# Designing a minibinder for a YCII-related domain-containing protein

The target was a YCII-related domain-containing protein from Pseudomonadota.

Target sequence: MLYASFARVRPDKVDKLQAWLAELMRRRAEVLESFRQEGTREEQAYLLPDGQGFVLVHITDADDSDQANAAYETSSLPIDIEHHAMLEECLAERLPLRPSYRCTAAGD

Starting binder sequence: SSEERRAEAEAAYRKLSPTERAAAIAIAIVERRAANGDGDDWDDFVIDFDDMPDDEGARLYYEFVENGMPEEVLELLTQ

Predicted starting complex, target first:
């Protein structure tokens, strides 16, 4: 399963998040252990300009996105705990979902 | 002609690995939403590329070629 996810970065945390992504590159063995728990084969992260700010994009190839997210959310690995805390600090807080567009096939 | 440019873009897209295709599409979506001012709802937006038809992926990629490909995507494609 190949998927992308998107999150806006807090303007004052871009450099900190960039440093964390570089840290993940250095801690490859720990990242691979996290991947084994998730059923993840590959992950890429991009920090992309979006007007005056940045968006963090993950590209993930995993067995199942819900399963991978559940494993990450409950992981006790030090790198996953640090990663979760870093994203909580650096990503913009969002209001509850208010879709600009949402379409669901009829029948449910 | 636009048909010739479309064919060239689709051929280039089909040379990409699945992960490279996903990155190209995702990066281009970010740029389009930024240009439109729609950048605030990213956490609730997930794209599943396994369910994306090949024609839709190639169409989106062609649109990005017409509007300029981001340098980061171009570097990925030329590595």
């Amino acid at each position: 399963m190949l998927y992308a996810s998107f999150a806006r970065v807090r303007p004052d945390k871009v450099d900190k998040l960039q440093a964390w992504l570089a840290e993940l590159m250095r801690r490859r063995a720990e990242v691979l252990e996290s991947f084994r728990q998730e059923g993840t084969r590959e992950e890429q992260a991009y920090l992309l300009p979006d007007g005056q700010g940045f968006v963090l994009v993950h590209i993930t190839d995993a067995d199942d996105s819900d399963q991978a997210n559940a494993a990450y959310e409950t992981s006790s690995l030090p790198i996953d705990i640090e990663h979760h805390a870093m994203l909580e600090e650096c990503l913009a807080e969002r209001l509850p979902l208010r879709p600009s567009y949402r379409c669901t096939a009829a029948g449910d | 002609s636009s048909e010739e440019r479309r064919a060239e873009a689709e051929a280039a897209y089909r040379k990409l690995s699945p992960t490279e295709r996903a990155a190209a599409i995702a990066i281009a979506i970010v740029e389009r939403r930024a240009a439109n001012g729609d950048g605030d709802d990213w956490d609730d937006f997930v794209i599943d590329f396994d369910d994306m038809p090949d024609d839709e992926g190639a169409r989106l990629y062609y649109e990005f070629v017409e509007n300029g490909m981001p340098e980061e995507v171009l570097e990925l494609l030329t590595q």

All structures and changes in binding were predicted computationally, and none was confirmed by measurement.

## Step 1

For the binder mutations A22V, D40E, I47L and D48E, the predicted result was a large loss relative to the parent (the best design so far). The original residues had contacted target L2, R8, A4/F6 and M1, respectively. The variant could not be placed reliably on the target, so no single mutation could be blamed.

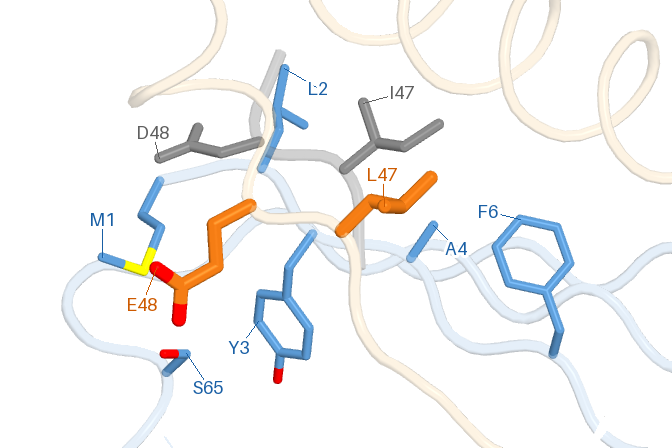
I47L and D48E near target M1, L2, Y3, A4 and F6, with old side chains gray, new ones orange and target residues blue. In every panel, a dashed line is a polar contact in that particular model; the description keeps to bonds found in a majority of the models.

## Step 2

Predicted binding strength for D44G was higher than for the parent, and the mutation was kept. The loop aspartate had formed a salt bridge with target R94 and rested against L97, whereas glycine made no lasting contact. The contacts did not explain the gain, though glycine may have let the loop bend more easily.

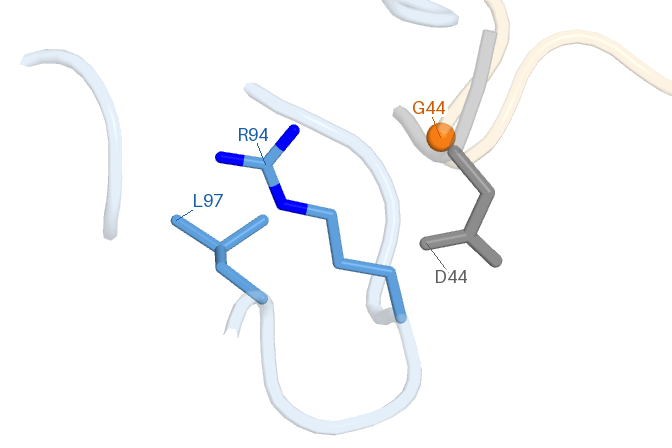
D44G with target R94 and L97.

## Step 3

Modeling suggested that I47V raised affinity, and it was carried forward. Like isoleucine, valine hydrogen-bonded through its backbone to the backbone of target A4 and packed against F6. Binder V30 also gained contact with target V55. The smaller side chain, still β-branched and suited to an extended backbone, perhaps allowed a closer fit.

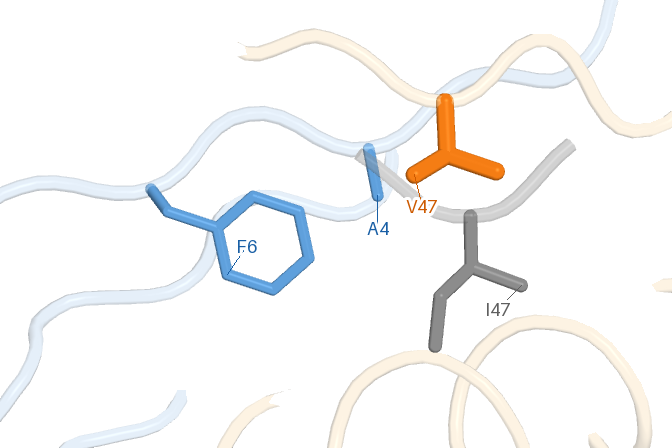
I47V with target A4 and F6.

## Step 4

With D43S, recognition of the target was expected to stay about the same, so the parent remained. Serine gave up the loop aspartate's salt bridge to target R94 and only grazed E93, while the backbone of binder W42 gained a hydrogen bond to E93. The salt bridge appeared dispensable.

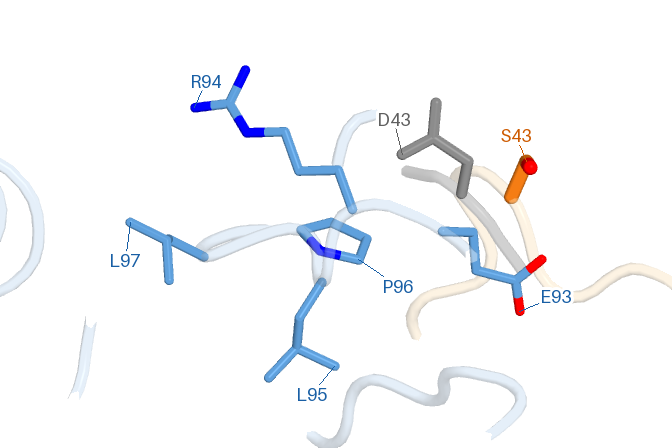
D43S with target E93, R94 and L97.

## Step 5

For F45L, the computed result was a loss relative to the parent. Both side chains lay against target F6 from the binder's loop. Leucine is smaller and not flat, so it probably covered that aromatic ring less well.

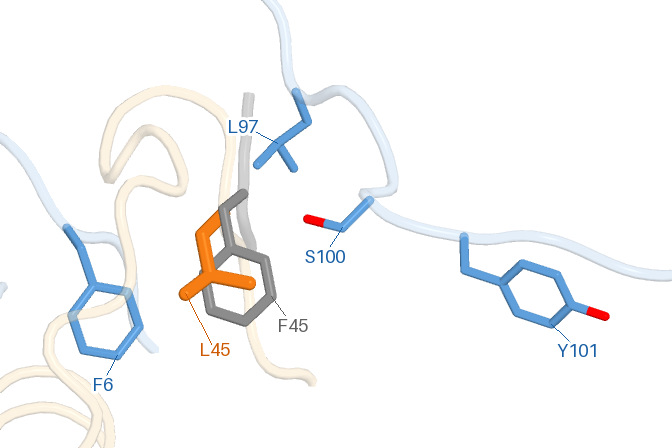
F45L with target F6, L97 and Y101.

## Step 6

Predicted binding strength for F49M was far lower than for the parent. Methionine kept the backbone hydrogen bond and packing with target L2 but lost phenylalanine's contacts with Y3 and A4. Binder D43 also lost its salt bridge. A rigid ring seemed to fill this site on the target's first strand better than a flexible chain.

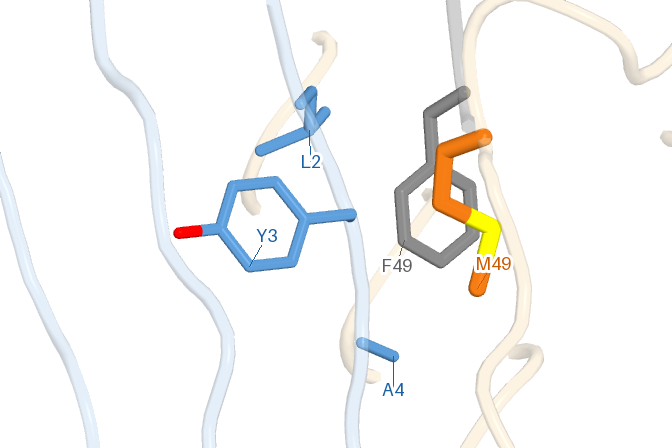
F49M with target L2, Y3 and A4.

## Step 7

Modeling suggested that T19N lowered affinity. In the parent, this helix 2 threonine only brushed target L2, E42 and Q44; asparagine hydrogen-bonded with E42 and Q44. However, binder V30, D43 and V46 lost contacts with target V55, R94 and Y3, respectively, which may have outweighed the new bonds.

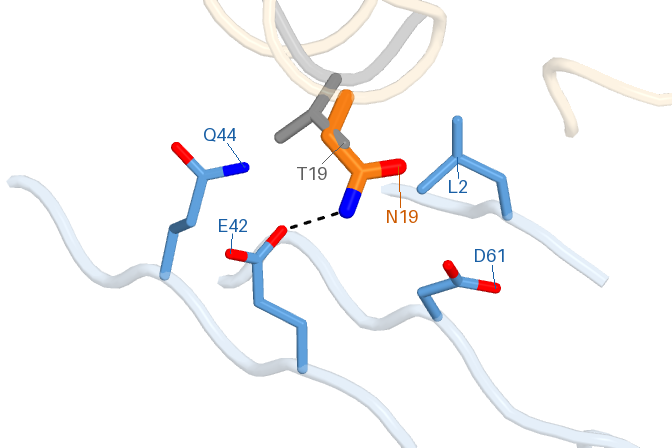
T19N with target L2, E42 and Q44.

## Step 8

With A22G, A26I, F45H and D48S, recognition was expected to deteriorate sharply. Binder A22 had packed against target L2, A26 and F45 against F6, and D48 had skimmed the target's N-terminus. No dependable complex emerged. Helix-weakening glycine, crowding by isoleucine and a polar histidine beside F6 were all possible causes.

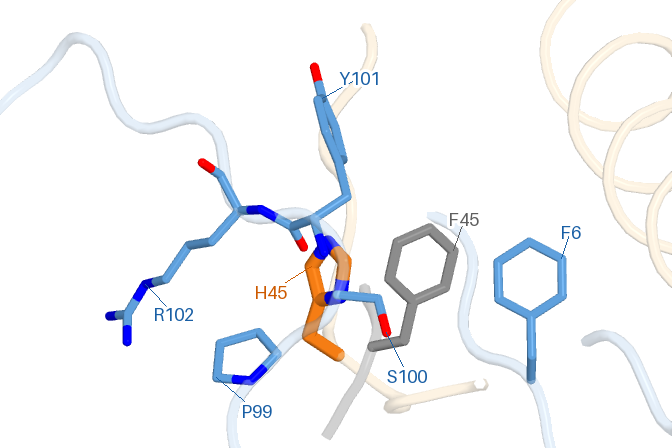
F45H with target F6 and Y101, the variant overlaid on the earlier design's pose.

## Step 9

For A23V, W42Y, D43S and D51K, the predicted result was a gain, and this variant became the parent. Valine retained the helix contact with target Y46, perhaps adding nonpolar surface, and tyrosine retained the loop contacts with F6 and V55. Serine dropped the salt bridge to target R94, and position 51 made no persistent contact before or after. No one mutation could be credited.

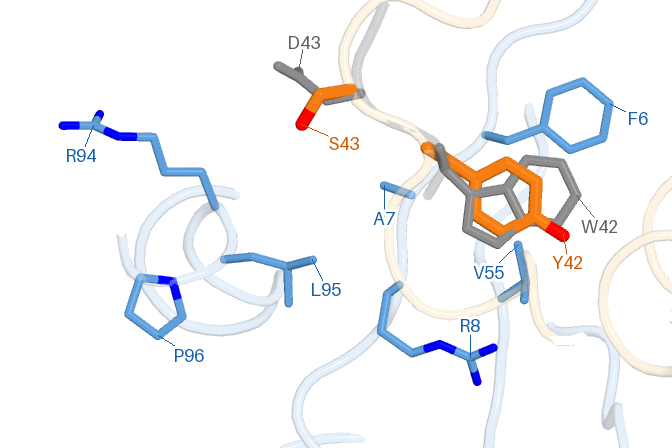
W42Y and D43S with target F6, V55 and R94.

## Step 10

Predicted binding strength with I29V, A34V and D50E was far below the parent's. On helix 2, I29 had touched target F6 and A34 target D50. The binder's own D50 had lain against target M1 and hydrogen-bonded to the L2 backbone. The variant's placement was too uncertain to show which change mattered.

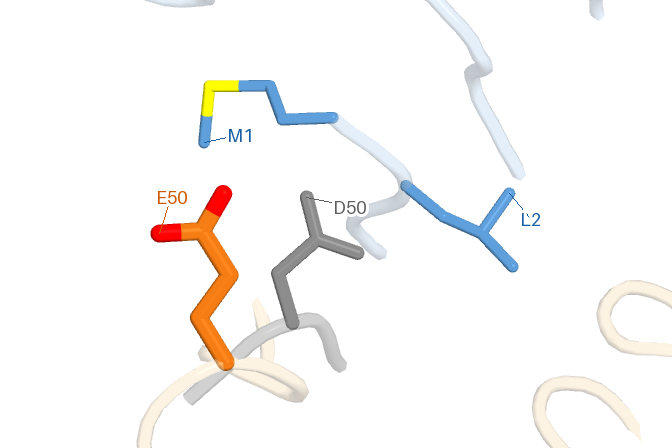
D50E with target M1 and L2, the variant superimposed on the earlier design's pose.

## Step 11

Modeling suggested that the reversion Y42W left affinity about unchanged, so tyrosine stayed. Tryptophan kept the packing against target F6 and V55, adding contact with A7 and a backbone hydrogen bond to E93. Either aromatic seemed adequate, making W42Y an unlikely source of the gain in step 9.

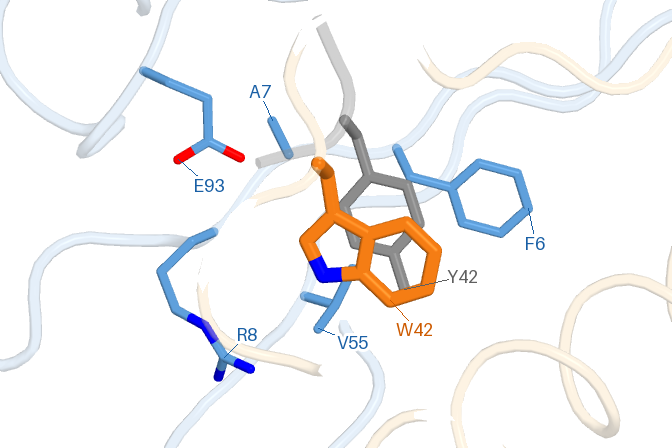
Y42W with target F6, A7, V55 and E93.

## Step 12

With T19L, V23T, V73S and L76A, recognition was expected to continue largely unaltered, and the parent was retained. Leucine 19 settled against target Q44, and threonine 23, shaped like valine, still met Y46. Position 73 stayed free of stable contacts, and alanine 76 lost only a marginal touch on target Y46.

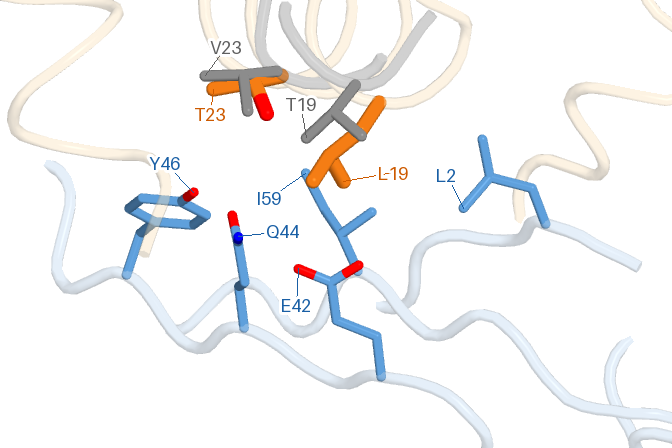
T19L and V23T with target E42, Q44 and Y46.

## Step 13

For E31D, the computed result was parity with the parent, which stayed in place. Neither acidic side chain engaged the target consistently from this helix 2 position, so shortening it probably mattered little.

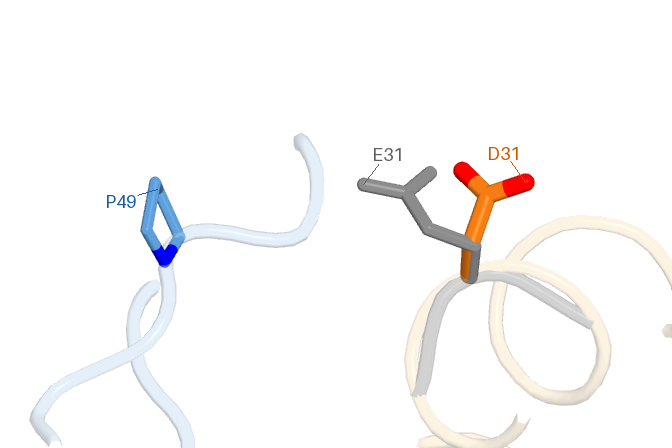
E31D with target P49.

## Step 14

Predicted binding strength for D40N was level with the parent's, and it was not adopted. The loop aspartate's initial salt bridge to target R8 had already faded, and both residues only grazed R8 and Q52. The charge apparently contributed little by this stage.

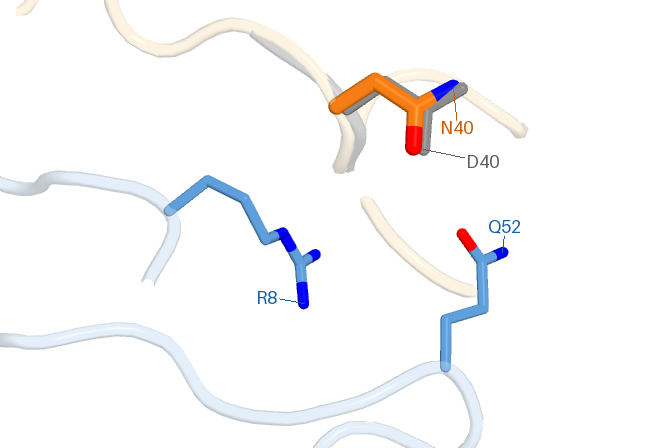
D40N with target R8 and Q52.

## Step 15

Modeling suggested that E31A preserved affinity, again leaving the parent in place. Alanine, like glutamate, held no contact with the target. Together with E31D, this implied that neither length nor charge was needed here.

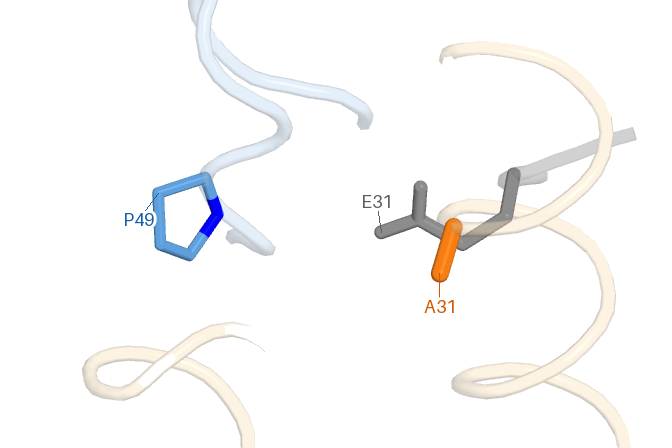
E31A with target P49.

## Step 16

With V30I, A34T, D41G and F49R, recognition was expected to worsen greatly. Binder V30 had sat among target F6, L48 and V55, A34 against target D50, and F49 along L2 to A4; D41 had no regular partner. No trustworthy binding arrangement was found. Putting a charge in phenylalanine's place was a plausible cause, but was not tested alone.

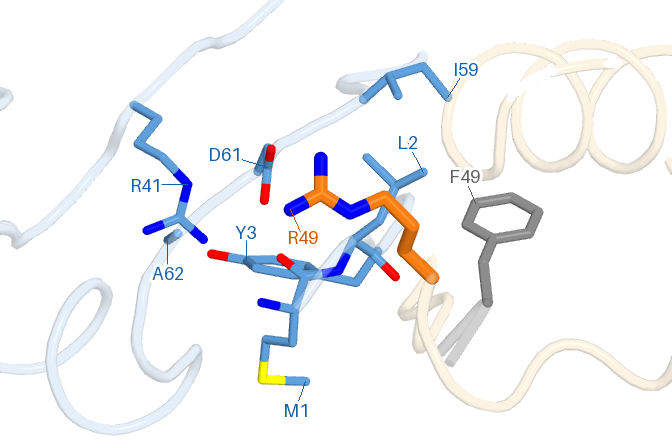
F49R with target L2, Y3 and I59, the variant overlaid on the earlier design's pose.

## Step 17

For A26Y, E31V and F49Y, the predicted result was a large loss, with no reliable model of the complex. Tyrosine may have been too bulky where binder A26 met target F6, or its hydroxyl unwelcome where F49 met L2 to A4. Position 31 had tolerated earlier changes and seemed a less likely cause.

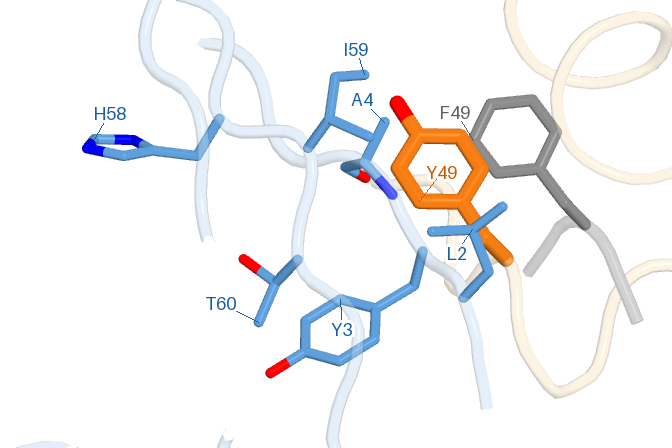
F49Y with target L2, Y3 and A4, the variant superimposed on the earlier design's pose.

## Step 18

Predicted binding strength with T19K, E72N and L76T was higher than the parent's, and all were kept. Lysine replaced threonine's glancing contacts with packing and a salt bridge to target E42. Position 72, previously unengaged, now brushed target L47, and position 76 moved from the edge of Y46 to pack against L21. The binder also shifted, bringing its V23, P70 and V73 against target I59, P49 and L48, respectively. Charge pairing and the wider interface may both have helped.

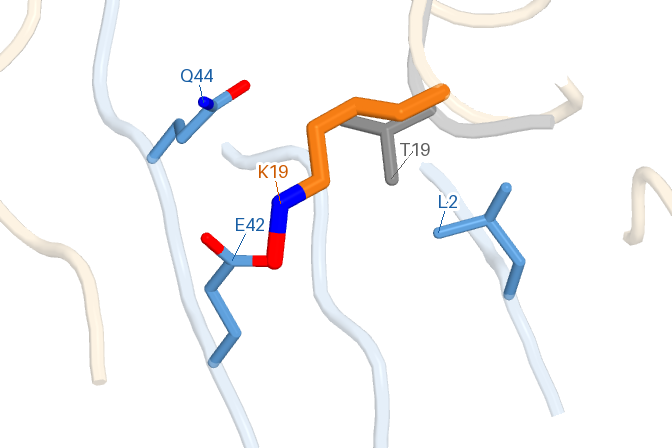
T19K with target L2, E42 and Q44.

## The final design

The step 18 variant was the best overall, with a confidently modeled interface and far better predicted binding than the start. It carried T19K, A23V, W42Y, D43S, D44G, I47V, D51K, E72N and L76T.

Final binder sequence: SSEERRAEAEAAYRKLSPKERAVAIAIAIVERRAANGDGDDYSGFVVDFDKMPDDEGARLYYEFVENGMPENVLETLTQ

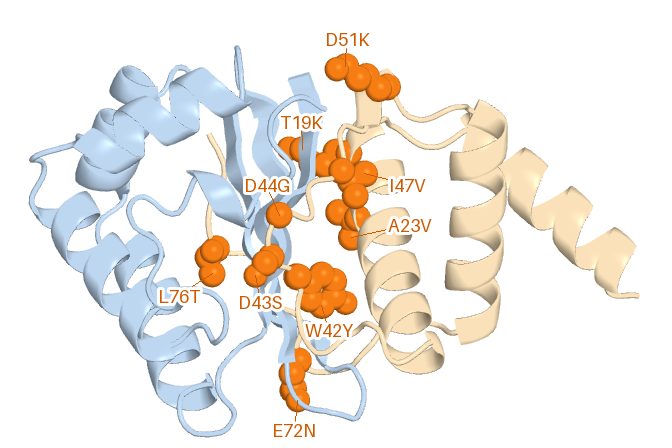
The final complex, with the target pale blue, the binder pale orange and side chains that differ from the start as orange spheres.

## What the target wanted from a binder

The predictions favored nonpolar coverage of the target's strands. Target F6 was central, surrounded by binder A26, I29, V30, Y42, F45 and V47, while binder A22, V23 and I27 covered target L2, I59, Y46 and L48. Binder V47 and F49 paired their backbones with target A4 and L2.

The preferred side chains were phenylalanine at 45 and 49, valine at 47, either tyrosine or tryptophan at 42, and glycine at 44. Lysine 19 opposite target E42, and a C-terminal tail reaching target Q18, L21 and L24, belonged to the best model, though their separate contributions were unknown. Acidic residues at binder 31, 40 and 43 appeared optional.

The predictions argued against leucine at 45, methionine at 49 and asparagine at 19. They also suggested caution about enlarging binder A22, A26, V30 or A34, although those changes were only tried in combinations.